User: Here are a target and a 94-residue minibinder. How does the starting design sit?

Target, ribosomal silencing factor RsfS from Myxococcales bacterium: MIKPPDAESRAFAIFVADALSEKKGSDVTILEVGPIVGYTEYFVVCNGRSDRLVKALADHVCRHSREQLKRHTLSTEGTERGQWALLDFGDIVVHIFRDQERVFYDLDGLWEDAPRVPYEPPPPPVAAMGT

Starting binder: SVKEEFEQQFENIDLLASKALEAAKKYPDDGMLARFIVRLTAGALGFAIELFLEAVEKGLLTEEEAKELAEGIERVKKRFEKKLEEIEEIYRAQ

Predicted complex (target, then binder):
């Protein structure tokens, strides 16, 4: 097999989901698509409420993954428009939608048969300014 | 078996191609989703080809098995290409 080991890809998907959640991404979902696609194990799907937030989330994931895990995208699409940013890491693909586009394209419905990885975002950090 | 694993992969490629056509029918004015799924389908086909070549290199297939799987890959590729033509026609009709 040419793909990375499954345990590393699952951990990376959760790492990305955590990064998205920390930076105010919403509706973060991890889809197990490996049994269908083969070369890609997971989609990580997330909303940003504005095109600016979608762009910021995409930039954060790319930089954070590179800096912390030495993971680099193979390709990116849509990051400048902020309607649907697609970050292809090979073993996972990250989809960051503006809320409207999440509903419009309905990736969750299209992939309804793919198992979801149980995922709970980390609790919000204690507000530094309020303490 | 190796053969059964490839046959499952062929079924998955057919499923992806069908999802791409479904997306094109659902969004005939906007090709972004269909194009993404077409790329996934092409990637899955490329992955199957890479696995096949690796299996041949490692001696995991008899000559007859290798011939059968190569023919299976060609059939899957042709079915995908036919669906691509259907998708392209949808977007030309706009």
């Amino acid at each position: 097999m040419i793909k990375p080991p499954d345990a590393e890809s699952r951990a990376f998907a959760i790492f990305v989901a955590d990064a998205l959640s920390e930076k105010k991404g919403s509706d973060v979902t991890i889809l197990e698509v490996g049994p269908i696609v083969g070369y890609t194990e997971y989609f990580v799907v997330c909303n940003g409420r504005s095109d600016r937030l979608v762009k910021a989330l995409a930039d954060h994931v790319c930089r954070h993954s590179r800096e912390q895990l030495k993971r680099h995208t193979l390709s990116t699409e849509g990051t400048e428009r902020g309607q649907w940013a697609l970050l292809d890491f090979g073993d996972i693909v990250v989809h960051i939608f503006r809320d409207q586009e999440r509903v419009f394209y309905d990736l969750d419905g299209l992939w309804e048969d793919a198992p979801r990885v149980p995922y709970e975002p980390p609790p919000p950090p204690v507000a530094a300014m309020g303490t | 078996s190796v053969k059964e694993e490839f046959e499952q992969q062929f079924e998955n490629i057919d499923l992806l191609a069908s999802k791409a056509l479904e997306a094109a029918k659902k969004y005939p004015d906007d090709g972004m989703l269909a194009r993404f799924i077409v790329r996934l389908t092409a990637g899955a086909l490329g992955f199957a080809i890479e696995l096949f070549l690796e299996a041949v290199e490692k001696g995991l297939l008899t000559e007859e098995e290798a011939k059968e799987l190569a023919e299976g890959i060609e059939r899957v590729k042709k079915r995908f290409e036919k669906k691509l033509e259907e998708i392209e026609e949808i977007y030309r009709a706009q």

Advisor: Every structure and outcome here is computed, so each verdict on binding is a prediction from a modelled interface. The binder uses two helices and the loop between them. Helix 1 lies against target P35 to V37, L110 and W111, and the loop meets F104 and Y105. Helix 2 covers a largely hydrophobic patch including target F43, W84 and L86, forms salt bridges to E77 and reaches Y39. The best design so far serves as each candidate's parent.

User: The first candidate makes A44S and F47Y in helix 2. Binder A44 grazes target V37 and Y39, while F47 rests on G38 and Y39. Should it bind worse than the start?

Advisor: No, it is predicted to bind better, and becomes the parent. S44 hydrogen-bonds to the target's V37 backbone, and Y47 keeps the ring's contacts. The added bond may help, but neither substitution is tested alone.

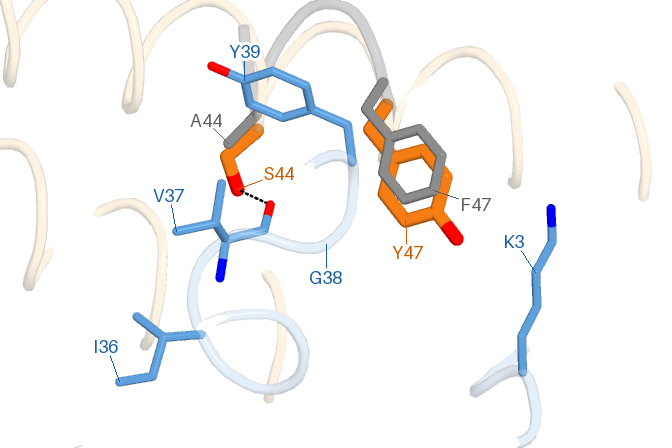
A44S and F47Y near target V37, G38 and Y39, with old side chains gray, new ones orange and target residues blue. Throughout, dashed lines are the polar contacts of just the one model drawn; a bond that most other predictions lack is treated as absent in the text.

User: In this parent, binder R39 pairs with target D88, and L40 packs against F43 and W111. Are R39E and L40T likely to make it stickier?

Advisor: No, likely far less sticky. E39 has no steady partner. T40 hydrogen-bonds to target Y39 but leaves F43, and helix 1 loses contact with P35 and I36. Charge reversal near an acidic residue and reduced hydrophobic contact could both contribute.

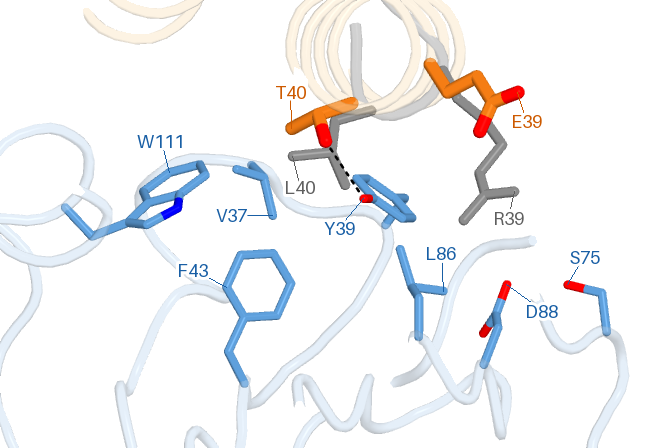
R39E and L40T beside target Y39, F43, D88 and W111.

User: Binder M32, in helix 2, touches target E77 and W84, and Y47 covers G38 and Y39. Does it attach better after M32I and Y47N?

Advisor: No, it is expected to attach far less well. I32 keeps only W84, N47 keeps only G38, and binder L16, K19 and D30 lose contacts too. Losing the ring against target Y39 may matter, though the substitutions aren't separated.

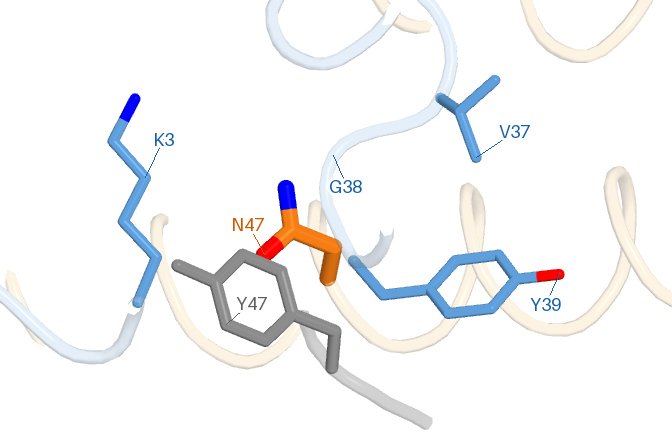
Y47N beside target G38 and Y39.

User: Binder K19, in helix 1, touches target L110 and hydrogen-bonds to its backbone. Evaluate K19L: better, worse or equivalent?

Advisor: Equivalent in the prediction, so the parent stays. L19 only brushes L110, suggesting that the lysine's bond adds little.

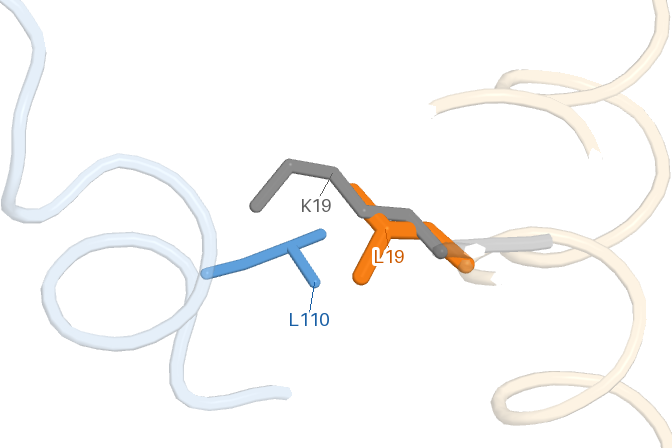
K19L beside target L110.

User: The binder's loop residue Y27 packs against target F104 and Y105 and hydrogen-bonds to their backbones; R39 pairs with D88. Should Y27R with R39F bind worse?

Advisor: Yes, it is predicted to be worse. R27 keeps only the F104 packing, and F39 skims target Y39 and D88 with no salt bridge. Either loss could be responsible.

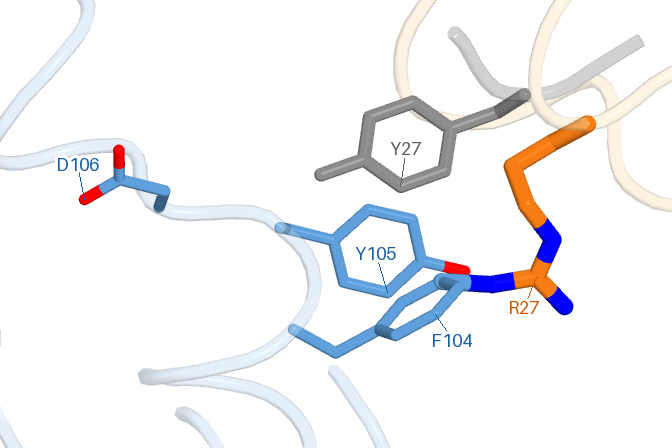
Y27R near target F104, Y105 and D106.

User: Binder L40 sits against target F43 and W111, and S44 bonds to the V37 backbone. Are L40W and S44E likely to make it stickier?

Advisor: No, likely far less sticky. The model finds no reliable placement, so there are no contacts to interpret. Both side chains grow, and crowding is a possible cause.

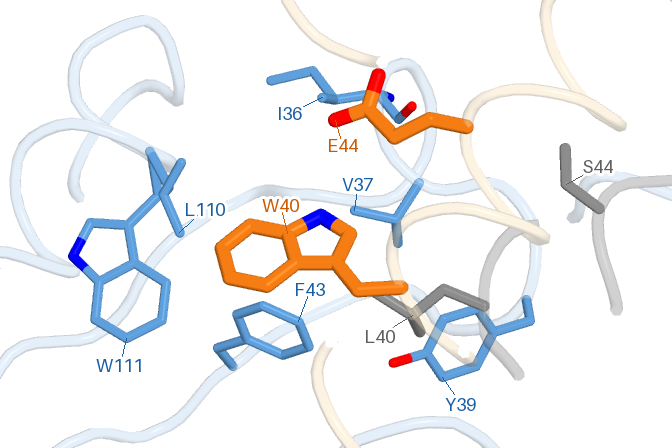
L40W and S44E near target V37, Y39, F43 and W111.

User: Does it attach better after M32L and S44W? Binder M32 touches target E77 and W84, and S44 holds the V37 backbone.

Advisor: No, predicted attachment is far poorer, again without a trustworthy pose. Tryptophan may not fit where serine does, but this pair alone can't establish that.

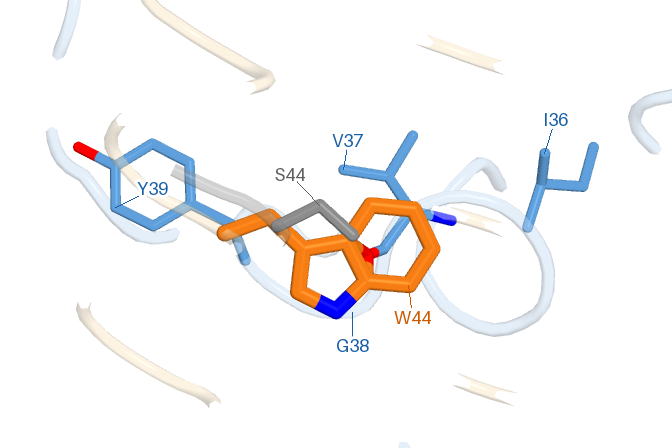
S44W beside target I36 through Y39.

User: Binder S18, in helix 1, has no lasting target contact. Evaluate S18N: better, worse or equivalent?

Advisor: Equivalent, by prediction. N18 makes no steady contact either, which probably explains it. The parent stays.

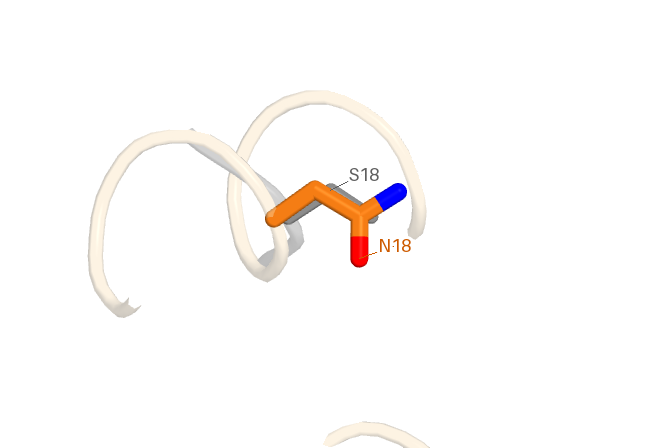
S18N, with no target residue close enough to draw.

User: Should Y27L bind worse, given that binder Y27 both packs against and hydrogen-bonds to target F104 and Y105?

Advisor: No, the prediction is about the same, and the parent stays. L27 packs against both residues without the bonds. Binder P28 picks up F104, while D30 lets go of Y105. Those hydrogen bonds appear dispensable.

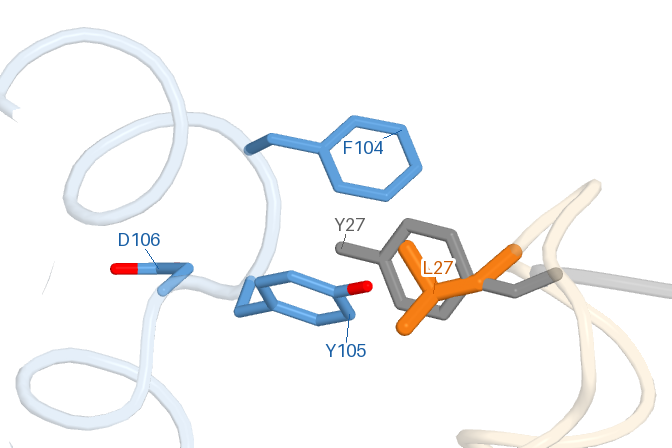
Y27L beside target F104 and Y105.

User: Binder L16, in helix 1, rests on target I36 and W111. Is L16F likely to make it stickier?

Advisor: No, likely less sticky. F16 adds V37, but binder N12 loses its I36 packing and shifts its backbone bond from P35 to I36, while K19 loses its bond to L110. The larger ring may nudge the helix out of place.

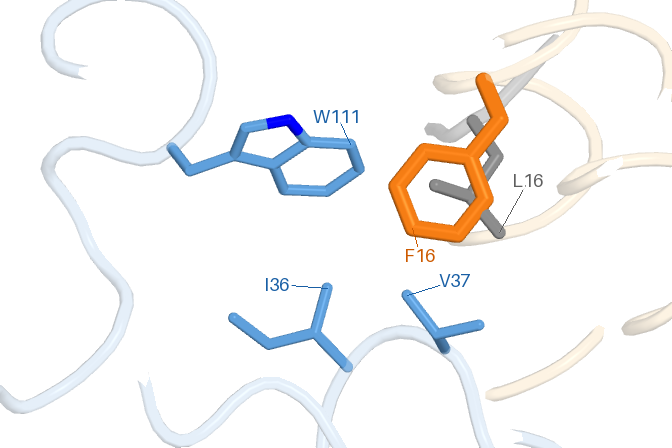
L16F against target I36, V37 and W111.

User: Does it attach better after Y27H, replacing the binder tyrosine that packs and bonds at target F104 and Y105?

Advisor: Yes, it is predicted to attach better, and becomes the parent, carrying H27, S44 and Y47. H27 touches only F104, so the contacts don't explain the gain.

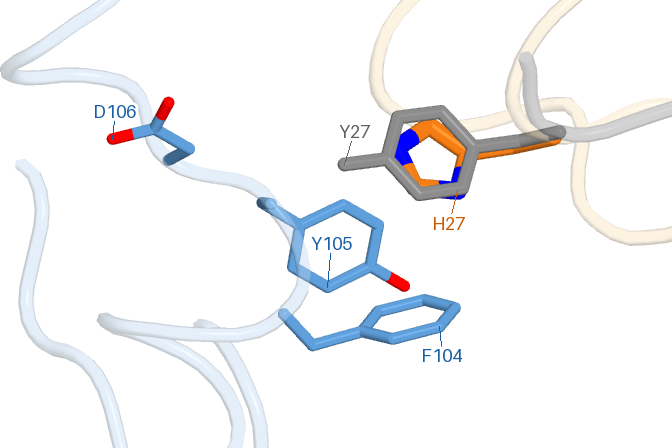
Y27H beside target F104 and Y105.

User: Binder F36, in helix 2, sits among target F43, L86, V93 and H95. Evaluate F36L: better, worse or equivalent?

Advisor: A far worse predicted binder. L36 touches W84 and H95 but gives up F43, L86 and V93. Binder R39 also loses the salt bridge it makes to E77 in this parent. Leucine probably cannot fill this hydrophobic pocket as the ring does.

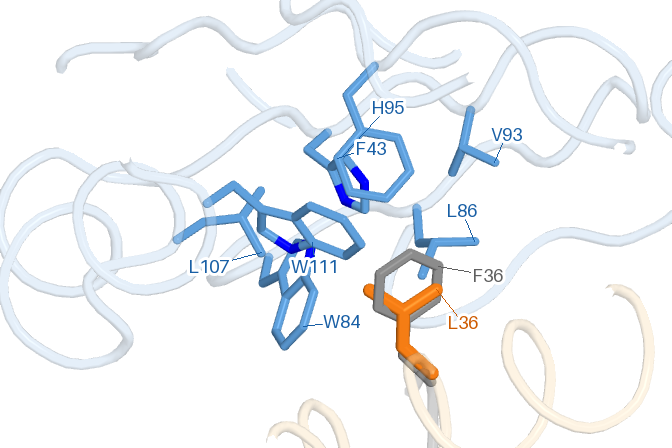
F36L among target F43, W84, L86, V93 and H95.

User: Binder N12, in helix 1, bonds to the target's P35 backbone and touches I36; M32 meets E77 and W84. Should N12Q with M32K bind worse?

Advisor: Yes, far worse in the prediction. Q12 keeps I36 but loses the bond, and K32 touches only W84, forming no salt bridge to E77. Glutamine's extra length or a charge against the aromatic ring could be the cost.

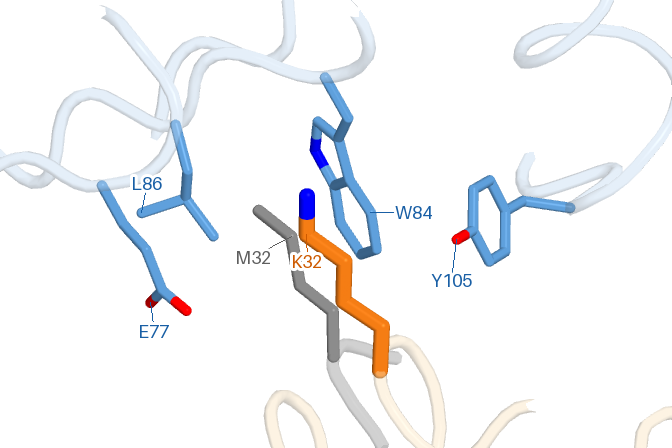
M32K near target E77 and W84.

User: Binder L33, in helix 2, packs against target W84, Y105 and L110. Is L33I likely to make it stickier?

Advisor: No, likely far less sticky. I33 no longer reaches L110, although binder H27 gains Y105. Isoleucine is the same size but branches nearer the backbone, so shape seems to matter here.

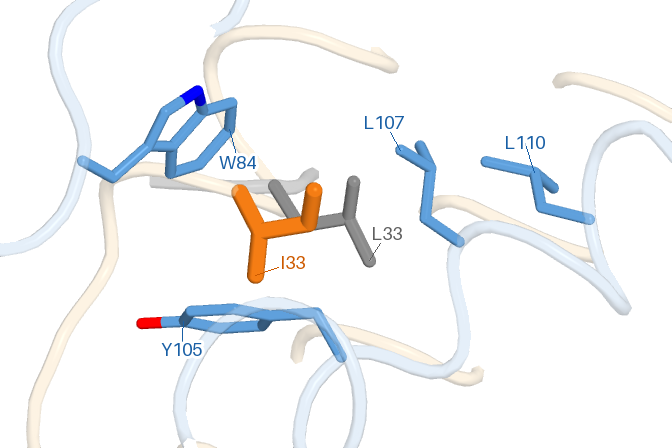
L33I among target W84, Y105 and L110.

User: Binder K19 holds target L110, and L40 now contacts V37, Y39, F43 and W111. Does it attach better after K19Y and L40G?

Advisor: No, it is expected to attach far less well. Y19 still touches L110, but G40 only grazes Y39, and binder L16 and Y47 lose packing. Glycine plausibly leaves a cavity and weakens the helix, though K19Y may contribute.

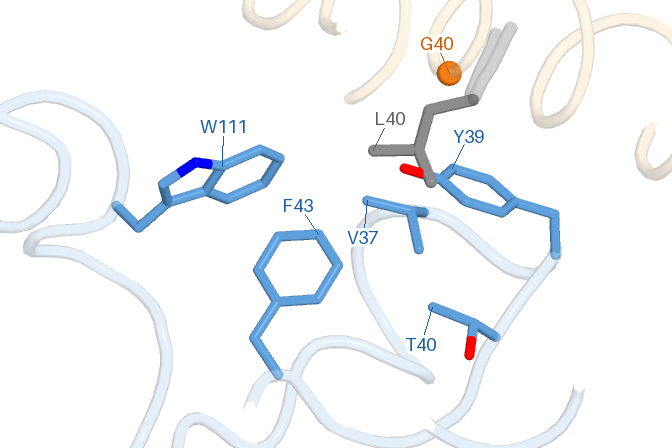
L40G near target V37, Y39, F43 and W111.

User: Evaluate M32L alone, where the binder's methionine touches target E77 and W84: better, worse or equivalent?

Advisor: Equivalent as modelled, so the parent stays. L32 keeps W84 and trades E77 for Y105. That tolerance points to S44W as the likely problem in the earlier pair, although the parent differed.

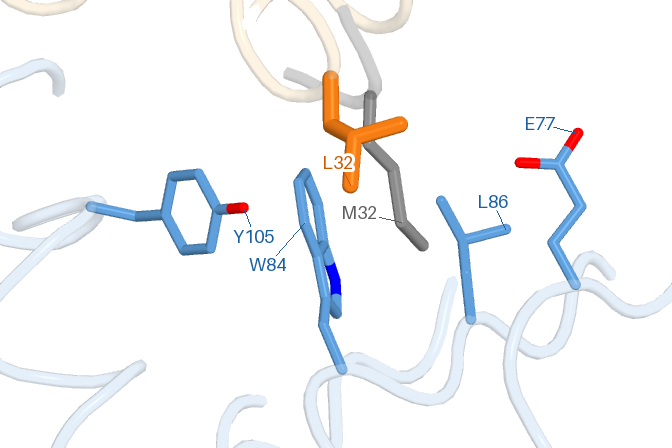
M32L near target E77, W84 and Y105.

User: Binder H27 touches target F104, and F36 occupies the pocket of F43, L86, V93 and H95. Should H27Y with F36S bind worse?

Advisor: Yes, it is predicted to be far worse, with no dependable pose. Reverting to Y27 presumably costs something, but earlier designs dock with it, so leaving a small polar serine in the pocket is the likelier cause.

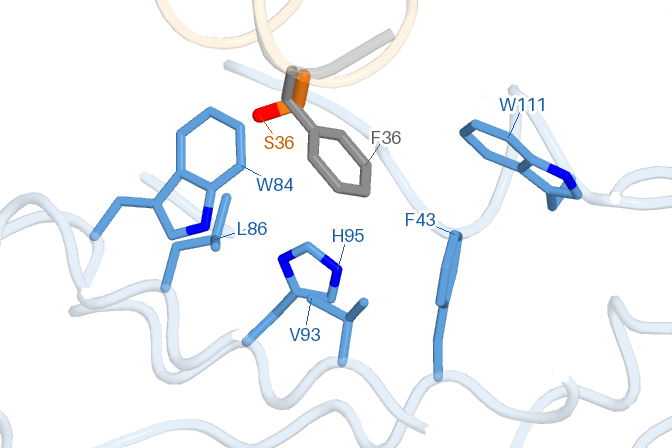
F36S among target F43, L86, V93 and H95, with the variant laid onto the earlier design's pose.

User: In the current parent, binder L16 rests on target I36 and V37. Is L16F likely to make this one stickier?

Advisor: No, likely far less sticky. F16 adds W111, but binder N12 again loses its P35 bond and I36 packing, bonding to the I36 backbone instead, and binder I37 leaves L110. In both parents, the extra bulk seems to disturb neighbouring contacts.

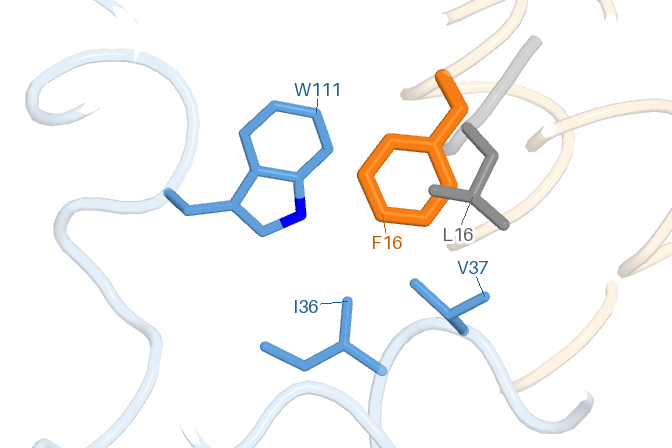
L16F beside target I36, V37 and W111.

User: Which design is best overall?

Advisor: The one carrying Y27H, A44S and F47Y. It is predicted to bind far better than the start, with a confidently modelled interface.

Final binder: SVKEEFEQQFENIDLLASKALEAAKKHPDDGMLARFIVRLTAGSLGYAIELFLEAVEKGLLTEEEAKELAEGIERVKKRFEKKLEEIEEIYRAQ

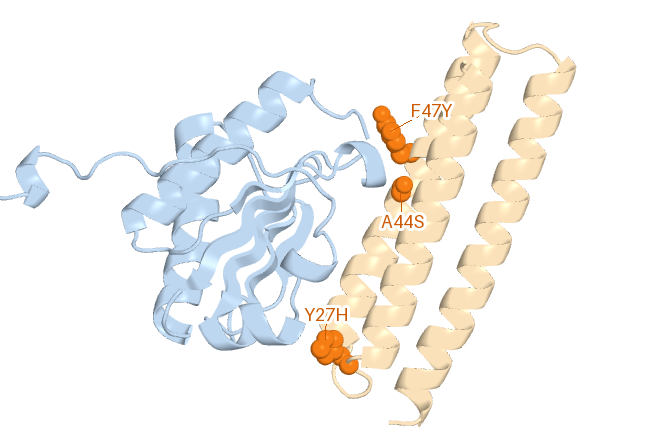
The final complex, with the target pale blue, the binder pale orange and side chains that differ from the start as orange spheres.

User: What does this target want from a binder?

Advisor: The predictions favor closely fitted hydrophobic side chains: binder F36 in the pocket of target F43, L86, V93 and H95, L33 against W84, Y105 and L110, and L16 against I36 and V37. They also favor histidine at binder position 27, beside target F104, and the pair S44 and Y47 along target V37 to Y39.

On evidence from paired substitutions only, they favor keeping binder L40 against target F43 and W111, R39 near the acidic E77 and D88, and N12 bonded to the P35 backbone. Binder positions 19 and 32 tolerate leucine, and 18 tolerates asparagine.

The predictions argue against shrinking binder F36, isoleucine at 33 and phenylalanine at 16 and, less directly, against large side chains at 44 or much smaller or larger ones at 40.